Target, the bacterial protein UvrC: MDLAKQAKIVDSIHDTLHDFVGQRLKVRANMGRSKIVESEGVLMQVHPQLFILEVDRKRGRTSRQSYQYVDVLTGMVELSQNGEPLFEPFVPESADGAPAADLMDEQEEEKVLS

Starting binder, a nanobody (VHH): QVQLQESGGGLVQAGGSLRLSCTTSGFTSSLRTLSWFRQAPGEEREFVGAIYWASGSTDYADSVKGRFTISRDNAKNTFYLQMNSLKTEDTAVYYCAAATKVLTSPSKPEKWKYWGQGTQVTVSS

Backbone model:
Amino acid sequence: MDLAKQAKIVDSIHDTLHDFVGQRLKVRANMGRSKIVESEGVLMQVHPQLFILEVDRKRGRTSRQSYQYVDVLTGMVELSQNGEPLFEPFVPESADGAPAADLMDEQEEEKVLS
Amino acid sequence: QVQLQESGGGLVQAGGSLRLSCTTSGFTSSLRTLSWFRQAPGEEREFVGAIYWASGSTDYADSVKGRFTISRDNAKNTFYLQMNSLKTEDTAVYYCAAATKVLTSPSKPEKWKYWGQGTQVTVSS
Repeated sequence: MDLAKQAKIVDSIHDTLHDFVGQRLKVRANMGRSKIVESEGVLMQVHPQLFILEVDRKRGRTSRQSYQYVDVLTGMVELSQNGEPLFEPFVPESADGAPAADLMDEQEEEKVLS
Repeated sequence: QVQLQESGGGLVQAGGSLRLSCTTSGFTSSLRTLSWFRQAPGEEREFVGAIYWASGSTDYADSVKGRFTISRDNAKNTFYLQMNSLKTEDTAVYYCAAATKVLTSPSKPEKWKYWGQGTQVTVSS
């Protein structure tokens, strides 16, 4: 897949997600090193470079989590609603890859999952 | 479900132009990716191009880039393939296809859930 095709698909992910602002989504994120983090929350914002969910935490708390569109393209971040995927995941590369962003709760919102 | 119907095929001279239409019906609000494929006798289906519904971005096979354009009509459940500078090697049955997900590998025929019945395009020399 060349860079021009990737950019078109990323743009389509961005534009499609705009329709889901305010809705609850399930997120399954591959953090690398065989670590999978599953989260659920409300899609709050869709920015040109990233999107932000307010994900559920323990004791009724929430935290803001940022994600990158390229990670949705590659399948490192899988988004679903009502058990249905929103996007076809790209088959991931077999080589170890780092997540595009760190994950943090609301007190550490600067971490970004990618 | 989603149903697709192609129209606009026919006989055209090389160098000419033709516009195909694909009319969609059923649960069309869930469509996210749409495409055109073609198949010449004795060959496998070949990707022609795709359009991503939300962004309007398009992608084309190298063999048609610059000559073919995919577009959609927001007021109708219809999308189009404008074919210009037609060549005899463009002769094929043209199919439209649709998917309810944003596809990352649109050139692969097995990724597409809904298919039209096809319309014949014949380009004479």

The site on the target combined a helical face, mainly Lys5 to Phe20, with a loop running from Glu84 to Phe90. In the starting design, the binder's CDR2 lay against the helical face, while CDR3 met the loop around target Glu88. All structures and binding changes described here were predicted by computation, and none was confirmed by measurement. Every mutation was made in the binder.

## Design 1

With Ser55→Trp, Leu103→Tyr and Thr104→Leu, the binder's predicted engagement with the target faded sharply. Ser55 had hydrogen-bonded to target Ser12, Leu103 had rested on target Glu88, and Thr104 had sat against target Ile9, Leu73 and Phe90. The variant could not be placed reliably, and no single mutation could be blamed. The starting sequence remained the working design.

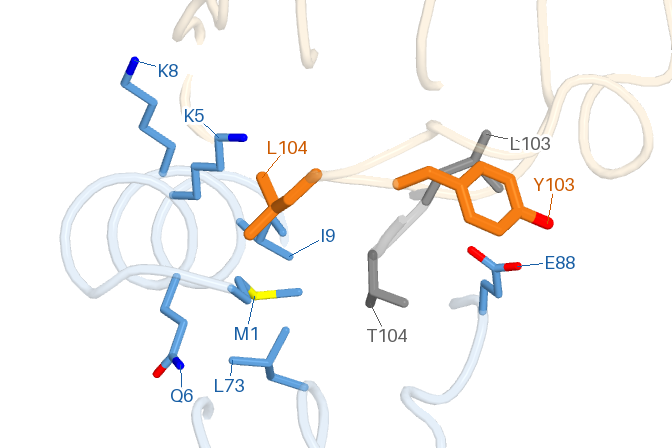
Thr104→Leu and Leu103→Tyr overlaid on the earlier pose near target Ile9, Leu73 and Glu88, with old side chains gray, new ones orange and target residues blue. These views use one predicted model apiece and draw its polar contacts as dashes; the discussion ignores those that don't recur across predictions.

## Design 2

Trp53→Arg, Lys101→Arg and Lys108→Glu rendered the binder far more potent in predicted binding. In CDR3, Lys101 had only grazed the target loop from Pro85 to Glu88, whereas arginine lay against that stretch, perhaps helped by its broad, flat guanidinium group. Positions 53 and 108 made no stable contact before or after, and binder Tyr52 lost touch with target Ile9. Arg101 offered a plausible explanation, though its contribution was not isolated here. All three mutations entered the working design.

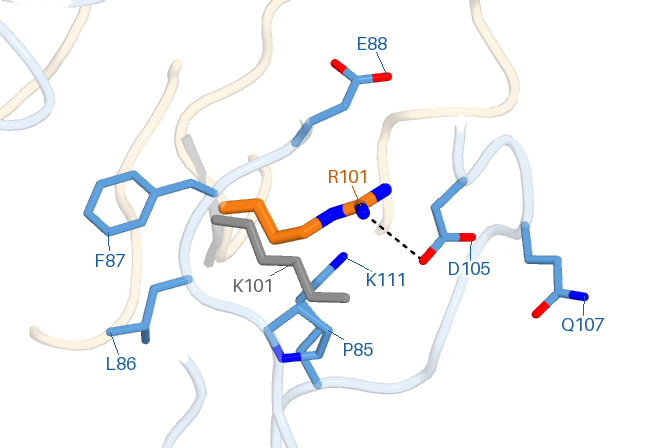
Lys101→Arg beside target Pro85, Leu86, Phe87 and Glu88, with the old binder overlaid on the new pose.

## Design 3

Val102→Tyr was likely a major setback. This CDR3 valine had nestled against target Thr16 and Phe87 while its backbone paired with that of target Leu86 and Glu88. No dependable pose emerged for tyrosine, whose ring may have been too large for the space between helix and loop. Valine was kept.

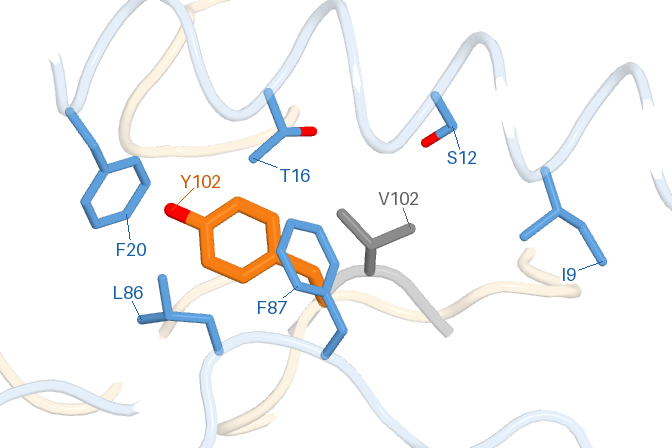
Val102→Tyr among target Thr16, Phe20, Leu86 and Phe87.

## Design 4

What Ser55→Tyr did to predicted binding was weaken it greatly. The CDR2 serine had fitted against target Ser12 and Asp15, hydrogen-bonding to the former. Tyrosine holds its hydroxyl much farther from the backbone and probably could not reproduce that bond, although the variant's pose was too uncertain to tell. It was dropped.

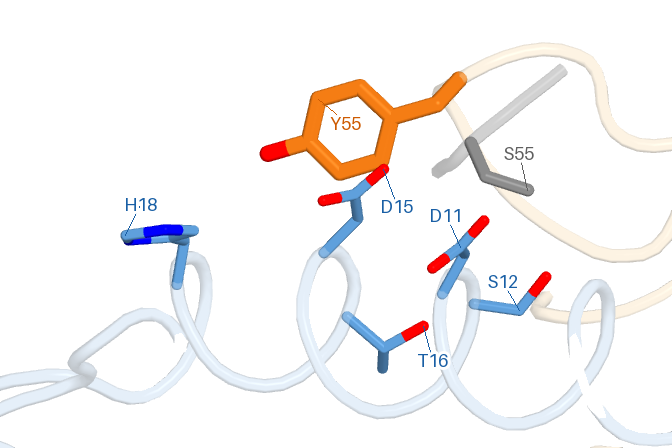
Ser55→Tyr overlaid on the earlier pose near target Asp11, Ser12 and Asp15.

## Design 5

When Arg101→Ile was introduced into the working design, modelled binding declined steeply. Isoleucine still touched target Leu86 and Glu88 but no longer reached Pro85 or Phe87. The binder shifted, and its Thr104 gained a hydrogen bond to the backbone of target Glu88. A short, branched side chain apparently could not cover the loop as arginine had, and Arg101 stayed.

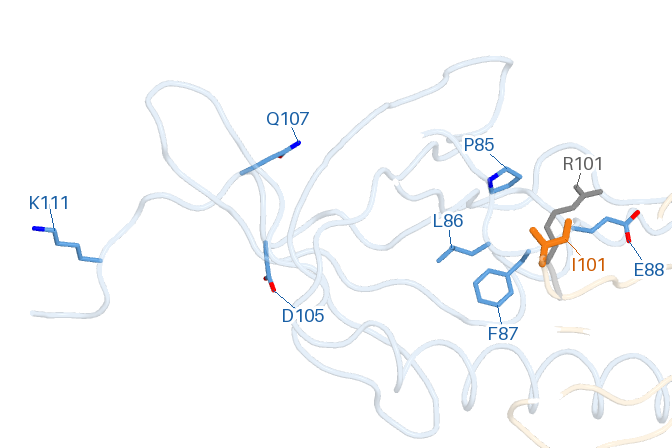
Arg101→Ile beside the target loop from Pro85 to Glu88.

## Design 6

The Ser55→Asn variant's engagement with the target likely faded a great deal. Asparagine hydrogen-bonded to target Asp15 but gave up both the bond and the packing with target Ser12, and binder Thr104 lost contact with target Pro89. The new bond seemed a poor substitute for the old one. Serine was retained.

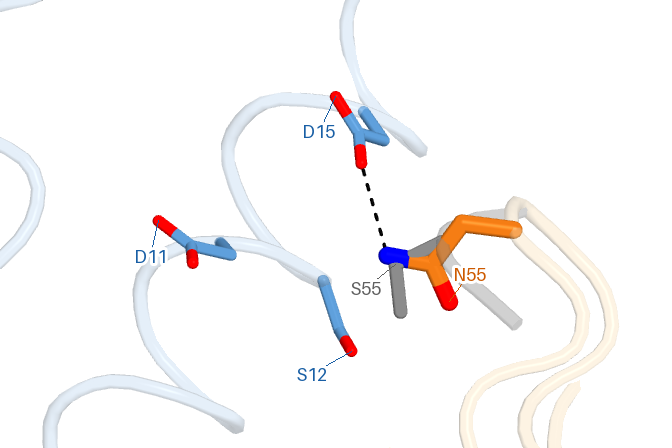
Ser55→Asn near target Asp11, Ser12 and Asp15.

## Design 7

Ser57→Thr, Asp59→Glu and Ser105→Ala were predicted to render the binder far less potent. In CDR2, Ser57 had leaned on target Lys8, which threonine merely brushed, while the longer Glu59 turned a faint contact with target Lys5 into a salt bridge. In CDR3, Ala105 preserved the backbone hydrogen bond to target Glu88, and Thr104 gained one to target Lys5. These contacts did not explain so large a loss. None of the mutations was kept.

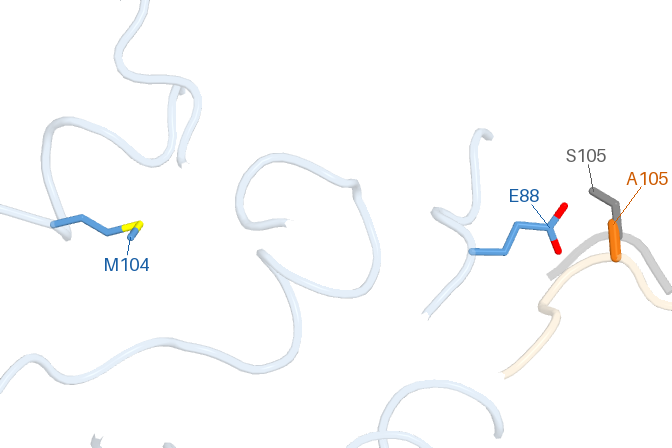
Ser105→Ala near target Glu88 and Met104.

## Design 8

Ser55→Arg with Ser57→Arg was likely a severe setback. The serines had sat close to the target helix, at Ser12 and Asp15 and at Lys8 respectively, and the variant had no trustworthy pose. Crowding at position 55 or repulsion between Arg57 and the target's lysines may have contributed. The working design stood.

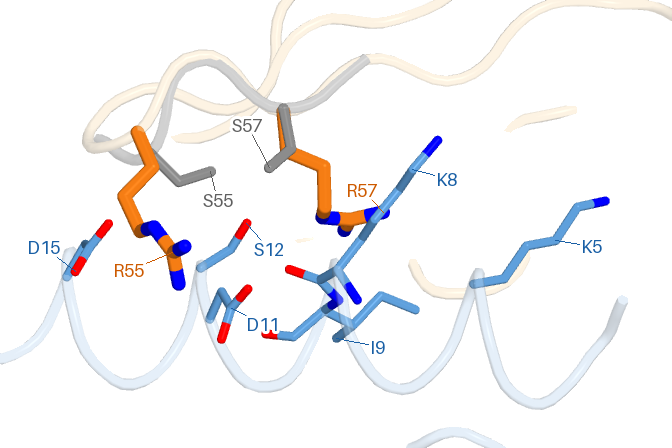
Ser55→Arg and Ser57→Arg overlaid on the earlier pose near target Lys5, Lys8, Ser12 and Asp15.

## Design 9

What Phe27→Met, Ser55→His and Lys113→His did to computed binding was weaken it drastically. Neither Phe27 in CDR1 nor Lys113 in CDR3 had made lasting contact with the target. Losing the bond from Ser55 to target Ser12 was thus a reasonable suspect, but the variant could not be positioned with confidence, and indirect effects remained possible. It was set aside.

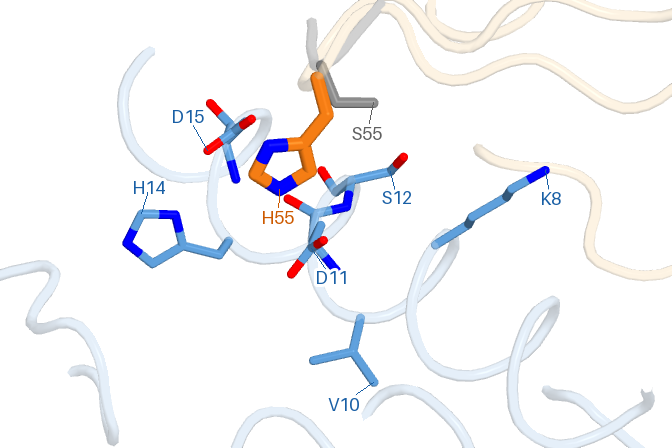
Ser55→His overlaid on the earlier pose near target Asp11, Ser12 and Asp15.

## Design 10

When Leu34→Met, Ser57→Asp and Thr104→Phe were introduced, predicted binding fell sharply. Thr104 had hydrogen-bonded to target Glu88 and the backbone of target Pro89. Phenylalanine, lacking a hydroxyl, kept only its backbone bond to Glu88, though it reached target Ile13 and Leu73. Asp57 still touched target Lys8 but brought a negative charge near target Asp11, while position 34 in CDR1 stayed off the interface. The binder also moved, losing Ser55's bond to target Ser12 and Arg101's packing against target Glu88. Lost bonds and repulsion may both have mattered, and the design was discarded.

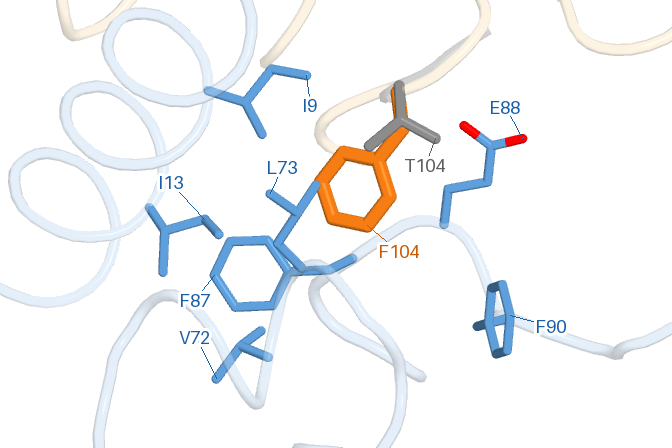
Thr104→Phe among target Ile9, Ile13, Leu73 and Glu88.

## Design 11

The Thr58→Asp variant's engagement with the target likely remained steady. This CDR2 position bonded to target Lys8 through its backbone in both designs, which may explain why the side chain mattered little. Binder Tyr52 regained contact with target Ile9, while Arg101 lost it with target Phe87. The working design kept threonine.

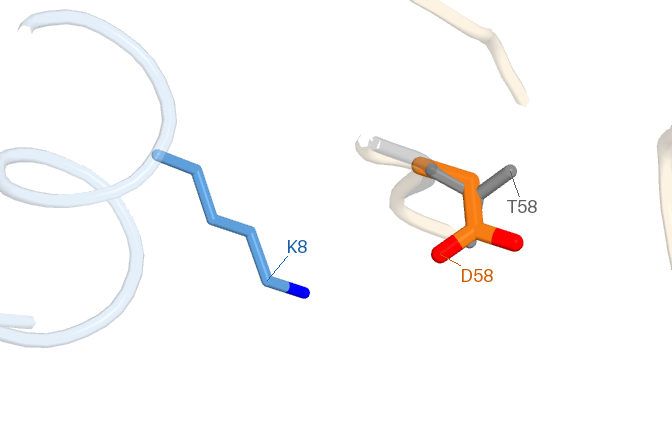
Thr58→Asp beside target Lys8.

## Design 12

Ser30→Arg, Thr104→Val and Lys111→Asn rendered the modelled binder much less potent. Ser30 in CDR1 had had no regular target contact, but both CDR3 residues had held target Glu88. Valine resembles threonine without the hydroxyl, and neutral asparagine cannot replace lysine's salt bridge. A looser grip on Glu88 was therefore plausible, though there was no reliable pose to show it. Nothing was carried forward.

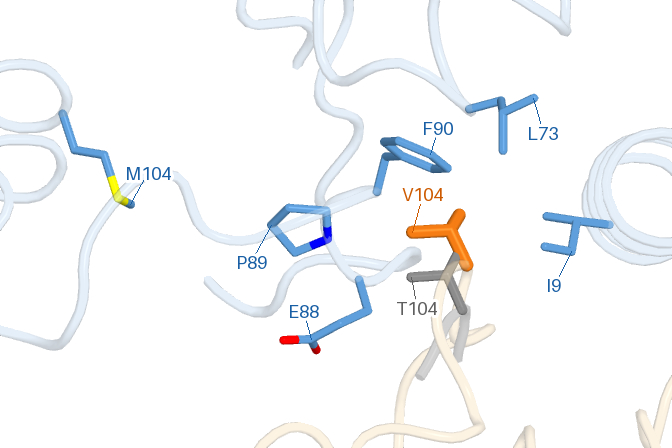
Thr104→Val near target Ile9, Glu88, Pro89 and Phe90.

## Design 13

The combination of Thr100→Glu, Val102→Asn and Leu103→His was likely a large step backward. In CDR3, Thr100 had skimmed target Pro85 and Leu86, Val102 had fitted against target Thr16 and Phe87, and Leu103 had lain on target Glu88. The new pose was uncertain, but making two nonpolar contacts polar and adding negative charge near an acidic loop could each have hurt. The working design was unchanged.

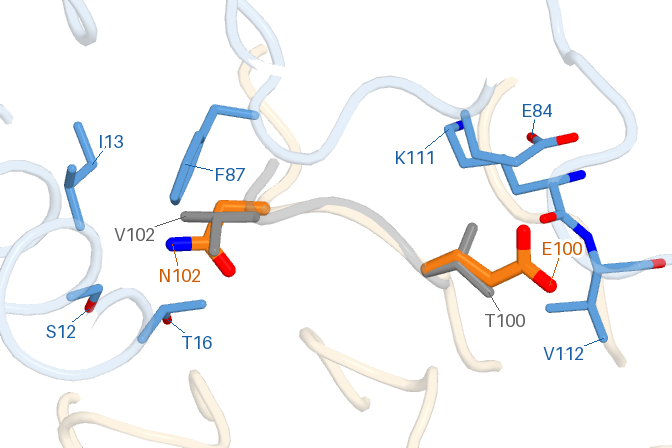
Val102→Asn and Thr100→Glu overlaid on the earlier pose near target Thr16, Glu84 and Phe87.

## Design 14

What Ser107→Thr and Trp112→Tyr did to predicted binding was strengthen it. Neither CDR3 position touched the target consistently before or after, so the contacts did not account for the gain. An effect on the shape of CDR3 was possible. Both mutations joined the working design.

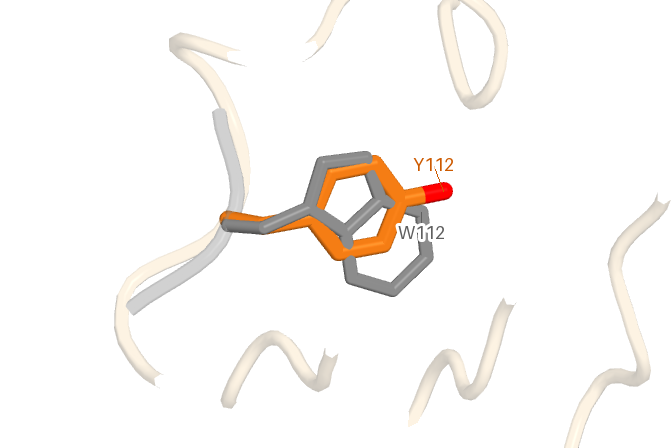
Trp112→Tyr, with no target residue close enough to be drawn.

## Design 15

When Ser57→Tyr was introduced into the working design, computed binding improved. Serine had touched only target Lys8, whereas tyrosine lay against both Lys5 and Lys8, probably because an aromatic ring suits the long stems and positive tips of lysines. Binder Arg32 gained contact with target Thr16, although Thr58 lost its backbone bond to target Lys8. Tyr57 was adopted.

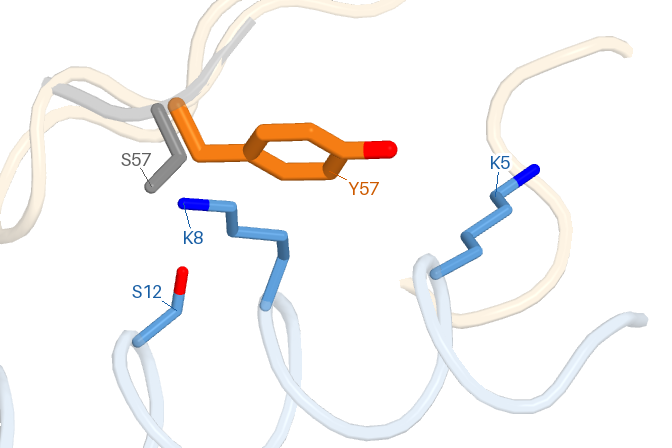
Ser57→Tyr near target Lys5, Lys8 and Ser12.

## Design 16

The Ser105→Thr variant's engagement with the target likely stayed about level. Threonine, which also carries a hydroxyl, preserved the backbone and side-chain hydrogen bonds to target Glu88 and added some packing there. Binder Tyr57 lost contact with target Lys5, perhaps offsetting this. Serine stayed.

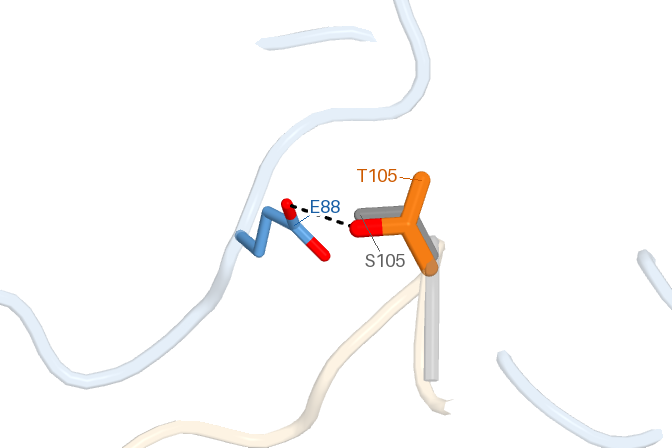
Ser105→Thr beside target Glu88.

## Design 17

Ser55→Gly was predicted to leave the binder far less potent. Without a side chain, position 55 lost its hydrogen bond to target Ser12 and hardly met the helix, although binder Ala54 gained a backbone bond to Ser12. Binder Thr104 also lost contact with target Met1, and Ser105 its side-chain bond to target Glu88. Small size alone was apparently not enough at position 55, and serine was kept.

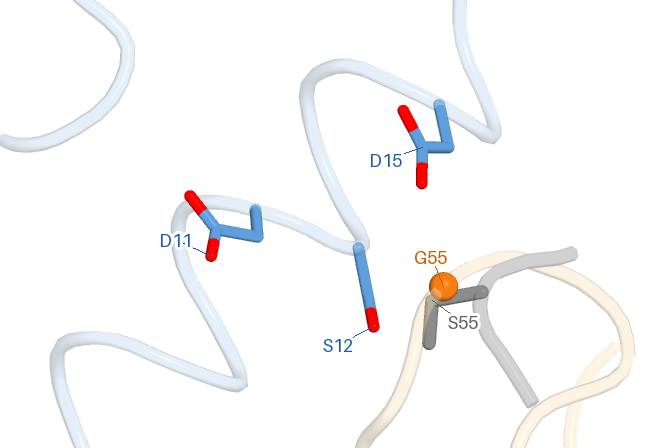
Ser55→Gly near target Asp11, Ser12 and Asp15.

## The resulting binder

Best design overall: QVQLQESGGGLVQAGGSLRLSCTTSGFTSSLRTLSWFRQAPGEEREFVGAIYRASGYTDYADSVKGRFTISRDNAKNTFYLQMNSLKTEDTAVYYCAAATRVLTSPTEPEKYKYWGQGTQVTVSS

This design carried Trp53→Arg, Ser57→Tyr, Lys101→Arg, Ser107→Thr, Lys108→Glu and Trp112→Tyr, and was predicted to bind far better than the start. Its confidently modelled interface included salt bridges from binder Arg53, Asp59 and Lys111 to target Asp19, Lys5 and Glu88, respectively.

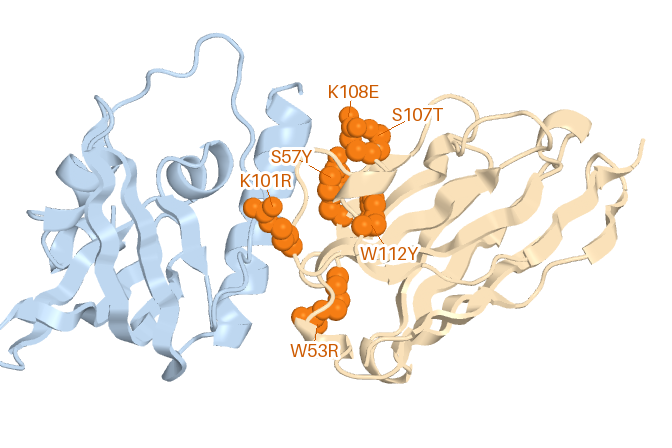
The whole final complex, with the target pale blue, the binder pale orange and side chains that differ from the start as orange spheres.

Against the target helix, the predictions favored serine at binder position 55, apparently for a short reach and a hydroxyl suited to target Ser12. Tyrosine, asparagine and glycine each fared much worse there on their own. Position 57 did have room for a ring, and tyrosine was preferred beside target Lys5 and Lys8.

Against the target loop, they favored a long arginine at binder position 101 and a compact valine at 102, with the backbone there paired to the loop. Target Glu88 was the hub, held by binder Leu103, Thr104, Ser105 and Lys111 as well. Every design with a nonpolar replacement for Thr104 fared much worse, though each also carried other mutations. Overall, the predictions argued against replacing Ser55, shortening position 101, enlarging position 102 and, less certainly, removing the polar groups around target Glu88.